Side-chain replacements in a minibinder against an actinomycete polyketide cyclase family protein

The binder covers a helical face of the target, where exposed hydrophobic side chains lie among charged ones, bordered by strands and loops. The target is a polyketide cyclase / dehydrase and lipid transport protein from Actinomycetes, and the binder is a 94-residue miniprotein.

Target sequence: MTALDLADDTFVVAPPKVLAKRLGEQAFWRKCWPQVSLDSYQDRGLEGRRWYVNGEVTGSAELWLEPYGDGTVVHLFLRADPAPDKAKPRTVDKLRKRYTIALKDAVVGLKLELEAGRPPGVGRKG

Starting binder sequence: SDKKLEKYLKLFKVIDRFLYLFGGPHYAKKGAYSGKNKKERKKVKKALKKALKEYAKLEGDDDEEVDDDEDEDDAKLYKLVQKVLRKRLKKVQQ

In silico complex, binder last:
């Protein structure tokens, strides 16, 4: 079990296609977790995506998109370890909290944008 | 502070449960929930209102109106949740 083993489940009123695109963009992850890089190693299209994670912590991240009602439940996972000299329990606890809240804030920001903004297929106001 | 962060995470757990049970802004009209979840929905809605009040006090926004009206429709409560989340995100961006 990695030191960071976190999951976030957020319901978004948006189709999986829109979410797969937005959550596949490097800009999203640079804002969400600026201390790591995510390198996609498996693109599963509408089902999700997997990345290797390198930087302040090292491991993997995964996106799983679950269609649900008129939207999608966005499942995001991070399983990673800090460098051995940063593996003390208090340091790990601070890292876990920071990564957890940053992820939730980033996904909530996307949720609010998609639910208040234009639907997919910009130009609807035609 | 650590106390503020803990309150924020507690609020998110309740918001997540509410959104999961009630879906998006439209599910209350579409009957996305079943009658078998009636007690859970009532319990979660009550917990959500309590968590929103506690969070508002912590943020110094205790004039935020969390209506005591038990007949308040789910769409209004959902909009209140969105307002709280937007306010949080603005503060984080500072």

Every structure and outcome here comes from computational prediction, not from an assay.

At the start, the binder's first helix lays L5, Y8, L9 and F12 along the target between K97 and V108, and binder D16 pairs with target K104. From the third helix, L85 and L89 pack on target V108, R88 forms a salt bridge with target D105, and Y78 hydrogen bonds to target E115. Each candidate is built on the running best, initially this design, and its replacements are carried forward only if it does better.

1. The F22Y variant is predicted to perform on par with the running best. Neither ring at this first-helix position makes steady contact with the target, so the added hydroxyl has no evident partner. Binder Y8 loses its packing on target I101, at no apparent cost.

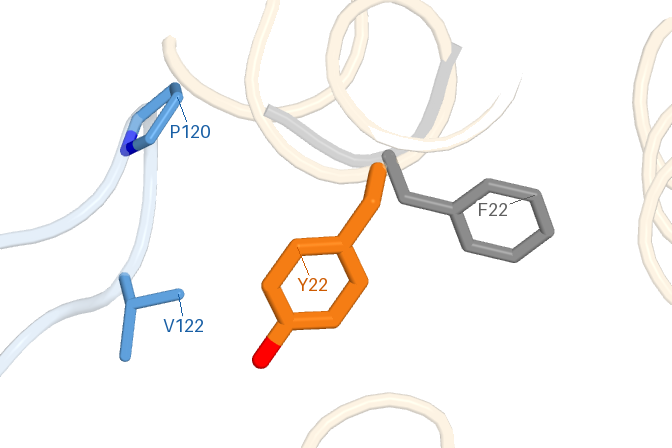
F22Y near target P120 and V122, with the old side chain in gray, the new one in orange and target residues in blue. Dashes in these pictures mark polar contacts in a single prediction; the discussion ignores those that don't recur across predictions.

2. F12M, in the first helix, is a predicted affinity-enhancing change and becomes the running best. Methionine packs on target K104 and V108 just as phenylalanine does, but the pose shifts. A flexible hydrophobic chain may fit between the valine and the aliphatic stem of the lysine more comfortably than a rigid ring.

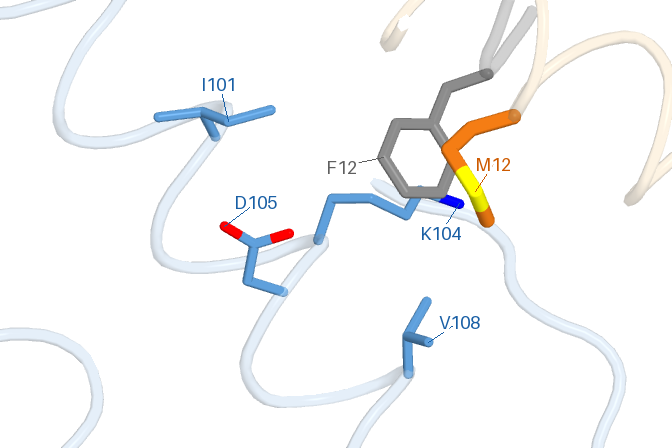
F12M with target I101, K104, D105 and V108.

3. After L19I, the binder is expected to hold the target about as tightly as the running best does. Both isomers pack from the first helix onto target F11, so this contact seems to need hydrophobic bulk without being particular about where the chain branches.

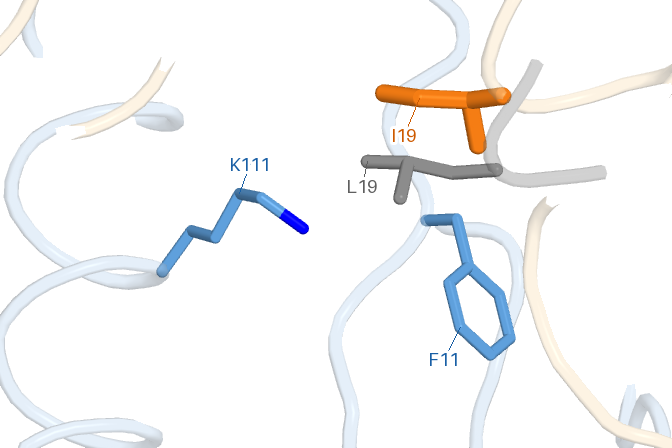
L19I with target F11 and K111.

4. With M12E introduced, predicted affinity falls sharply. Where methionine packs on target K104 and V108, glutamate leaves the binder without a reliable pose. A neighboring lysine might seem a good partner for an acid, but the likelier reading is that this is a hydrophobic seat, where burying a carboxylate costs too much.

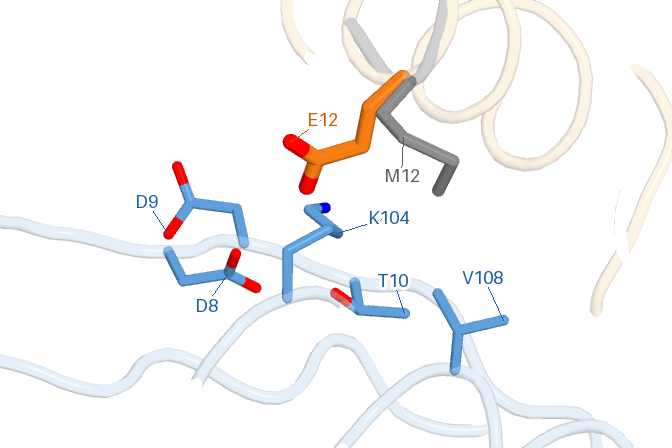
M12E laid onto the earlier pose, with target D8, D9, T10, K104 and V108.

5. D71Y comes out as affinity-neutral in the prediction. This binder loop position has no lasting contact with the target as either aspartate or tyrosine. The pose moves and binder Y78 picks up packing on target P119, but that brings no net gain.

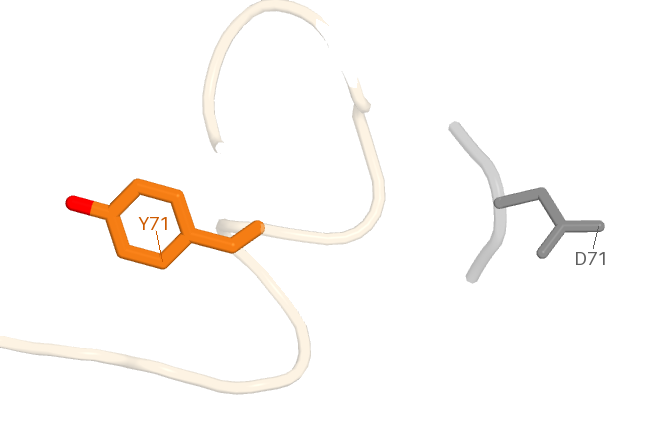
D71Y, with no target residue close enough to be drawn.

6. The variant carrying P25L and A75Q is predicted to perform worse than the running best. In a binder loop, P25 grazes target V122, and leucine loses even that. In the third helix, Q75 just reaches target P119 and P120, which alanine does not. Removing proline may loosen the loop, but the two effects cannot be separated.

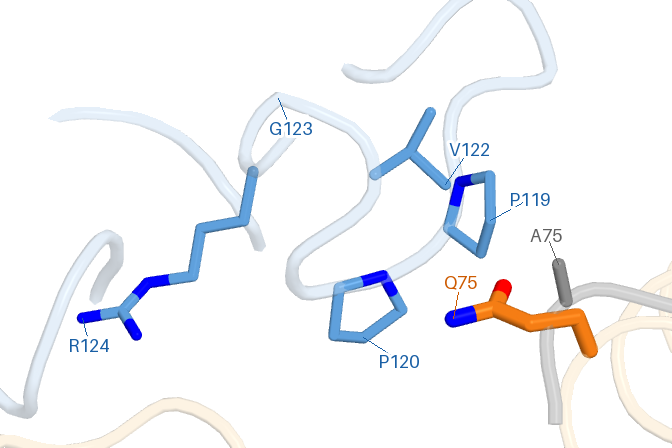
A75Q with target P119, P120, V122, G123 and R124.

7. L89A is a predicted affinity-reducing change. Leucine reaches from the third helix to pack on target D105 and V108, and with alanine the complex cannot be placed with confidence. A methyl group is probably too short to cover the valine, leaving a gap in the hydrophobic center of the interface.

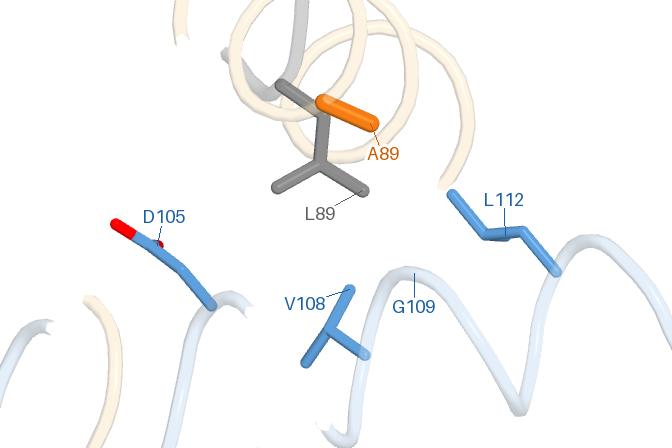
L89A with target D105, V108, G109 and L112.

8. After D73E and D74F together, the modelled binder holds the target more loosely than the running best does. Loop position 73 stays out of contact, while F74, in the third helix, gains packing on target P120 that aspartate lacks. However, the pose shifts and binder Y27 comes off target G69. A new hydrophobic contact need not be a net gain, though neither replacement can be blamed alone.

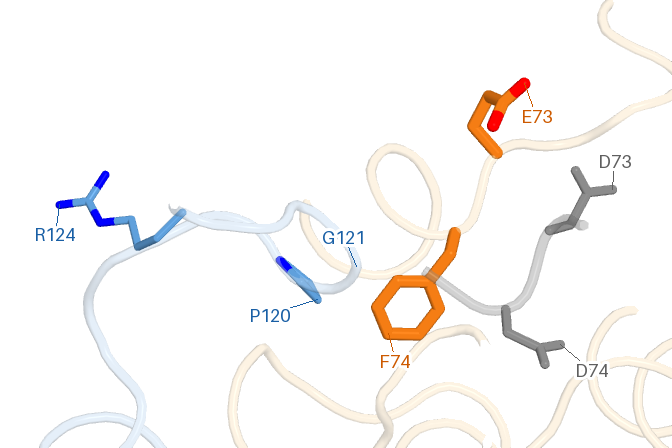
D73E and D74F with target P120, G121 and R124.

9. With K29F and R88K introduced, computed affinity drops steeply, and no dependable pose remains. Binder K29 sits in a loop without steady target contact, whereas R88, in the third helix, forms the salt bridge to target D105. Lysine keeps the charge but lacks the reach and forked hydrogen bonding of arginine. That is a plausible cause, although the new phenylalanine may also contribute.

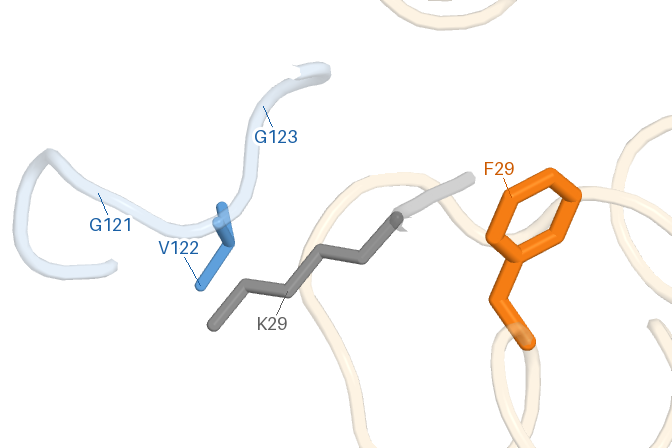
K29F laid onto the earlier pose, with target G121, V122 and G123.

10. The prediction marks L9N as affinity-reducing. Leucine in the first helix packs on target I101, and the polar asparagine makes no steady contact. The pose shifts too, taking binder Y27 off target G69 and binder L89 off target V108. This leucine thus seems to help seat the binder well beyond its own contact.

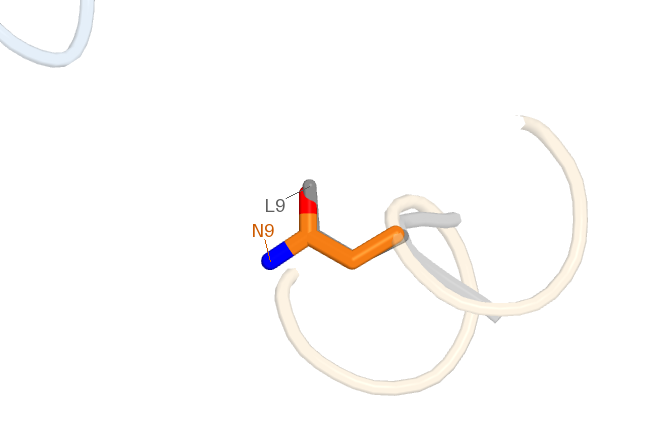
L9N, with no target residue close enough to be drawn.

11. The A28E variant is expected to match the running best. Neither residue at this binder loop position engages the target, and although the pose shifts, the added charge appears to be tolerated, presumably because it can stay in solvent.

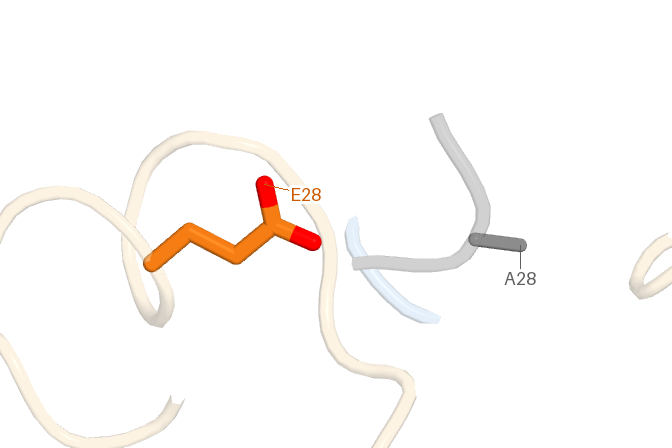
A28E, with no target residue close enough to be drawn.

12. D73F is predicted to reduce affinity. Neither aspartate nor phenylalanine at this binder loop position keeps contact with the target, so the contacts do not explain the loss. Both candidates that remove D73 fare worse, which may point to a role in shaping the binder itself.

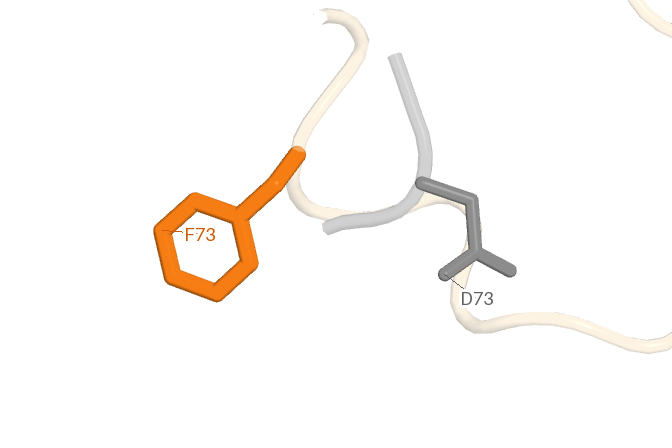
D73F, with no target residue close enough to be drawn.

13. After G23A and E72M, the binder is predicted to hold the target more tightly, and this pair joins M12 in the running best. At the end of the first helix, G23 brushes target F11 and D70, while A23 lightly touches target V13, D70, P120 and G121. Loop position 72 has no steady contact before or after. In the shifted pose, binder D16 gains a salt bridge to target K111, and binder F18 and Y78 pack on target P120 and P119 respectively, while binder Y27 leaves target G69. Alanine may firm up the helix end, but the credit belongs to the pair.

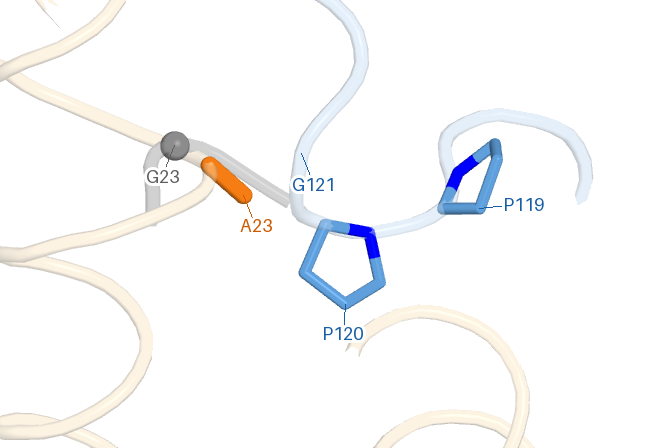
G23A with target P119, P120 and G121.

14. With D16N introduced, predicted affinity falls. From the first helix, aspartate packs on target T10 and F11, hydrogen bonds to the F11 backbone and pairs with target K111. Asparagine keeps only the hydrogen bond. Elsewhere, binder F18 leaves target P120 and binder L9 gains target T100. Since the two side chains are nearly the same size, the missing charge is the likely cause.

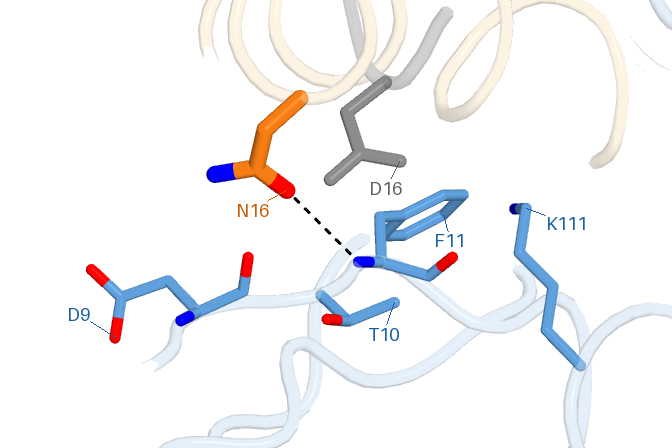
D16N with target D9, T10, F11 and K111.

15. Y20H is computed to be affinity-neutral. Histidine packs from the first helix on target F11 and Y68 as tyrosine does, suggesting that a smaller flat ring suffices against these aromatics. A backbone hydrogen bond also appears between binder A23 and target D70, without an overall gain.

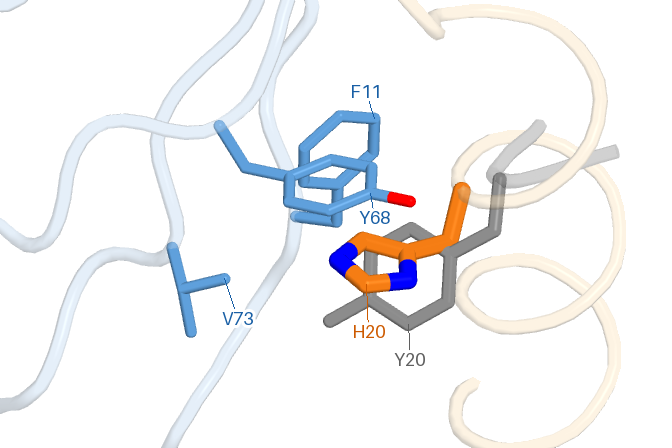
Y20H with target F11, Y68 and V73.

16. The R88N variant is predicted to perform far worse than the running best. Arginine packs on target I101 and bridges to target D105, and with the short, neutral asparagine no convincing pose is found. Here position 88 changes alone, which supports the suspicion that lysine contributes to the loss in candidate 9.

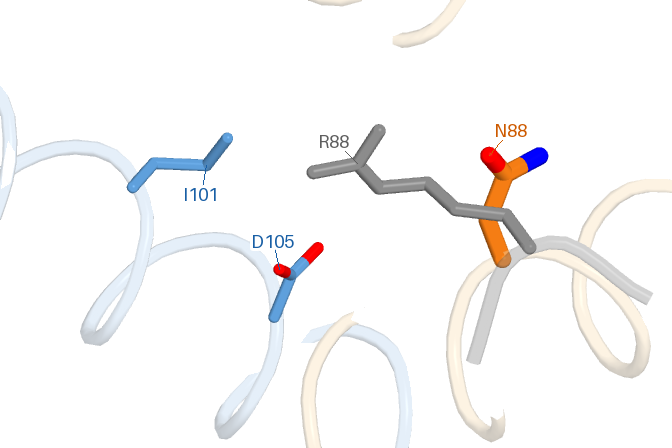
R88N laid onto the earlier pose, with target I101 and D105.

17. Y20L is a predicted affinity-reducing change. Leucine still packs on target F11 and Y68, though binder Y78 loses target P119. Given that histidine is tolerated, the inference is that this aromatic patch prefers a flat ring to a branched aliphatic group.

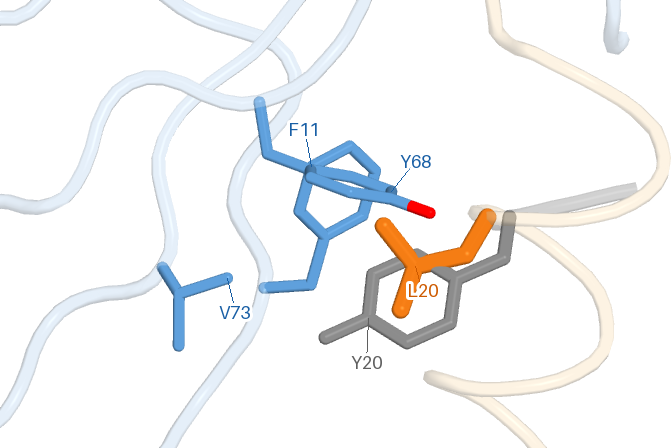
Y20L with target F11, Y68 and V73.

18. After F22Y, the binder is expected to hold the target more tightly than the running best does, and the replacement is kept. Phenylalanine by now packs on target P120 and makes a backbone hydrogen bond with target G121. Tyrosine gives up that bond but packs on both residues. Binder A23 gains a backbone hydrogen bond to target D70, while binder D2 loses packing on target K97. The same replacement is neutral in candidate 1, probably because position 22 is not yet seated against this loop.

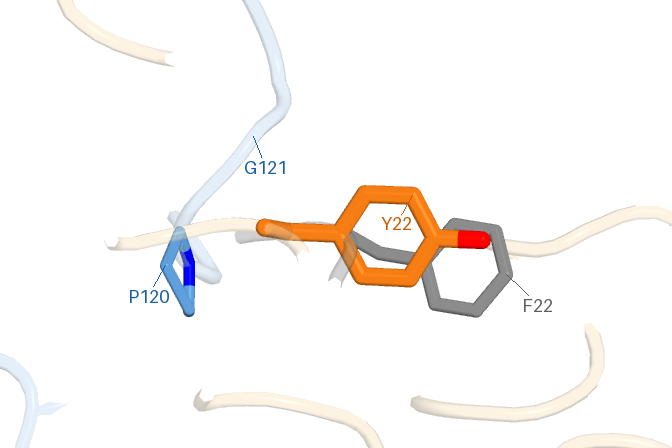
F22Y with target P120 and G121.

Candidate 18 is the best design overall. It carries F12M, F22Y, G23A and E72M, and its predicted binding is far better than that of the start, with a confidently modelled interface.

Final binder sequence: SDKKLEKYLKLMKVIDRFLYLYAGPHYAKKGAYSGKNKKERKKVKKALKKALKEYAKLEGDDDEEVDDDEDMDDAKLYKLVQKVLRKRLKKVQQ

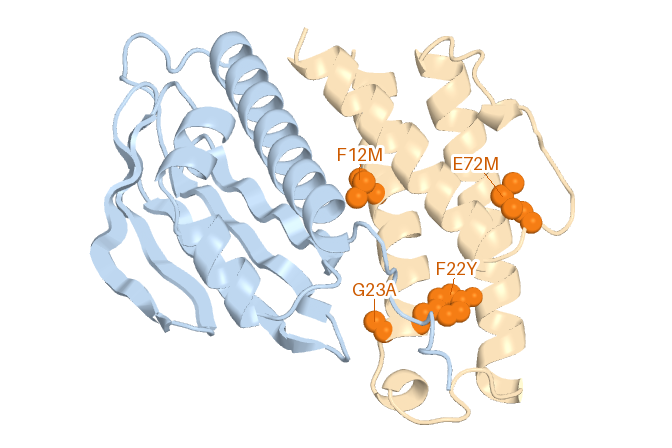
The whole final complex, with the target in pale blue, the binder in pale orange and the side chains that differ from the start as orange spheres.

On the target's helical face, the predictions favor hydrophobic cover around I101, K104 and V108: leucine at binder positions 9 and 89, and methionine over phenylalanine at 12. They also favor two charged anchors, binder R88 against target D105 and binder D16 against target K111.

Beside that face, target F11 accepts leucine or isoleucine at binder 19, and together with target Y68 it prefers a ring, tyrosine or histidine, at binder 20. The target's P120 and G121 loop favors tyrosine at binder 22 once A23 and M72, tested only as a pair, are in place.

The predictions argue against an acid at binder 12, a short polar residue at 9, truncation at 89, leucine at 20 and neutralizing either anchor. Bulky additions in the binder's loops away from the target bring no predicted benefit on their own, and D73 is best left alone despite making no steady contact.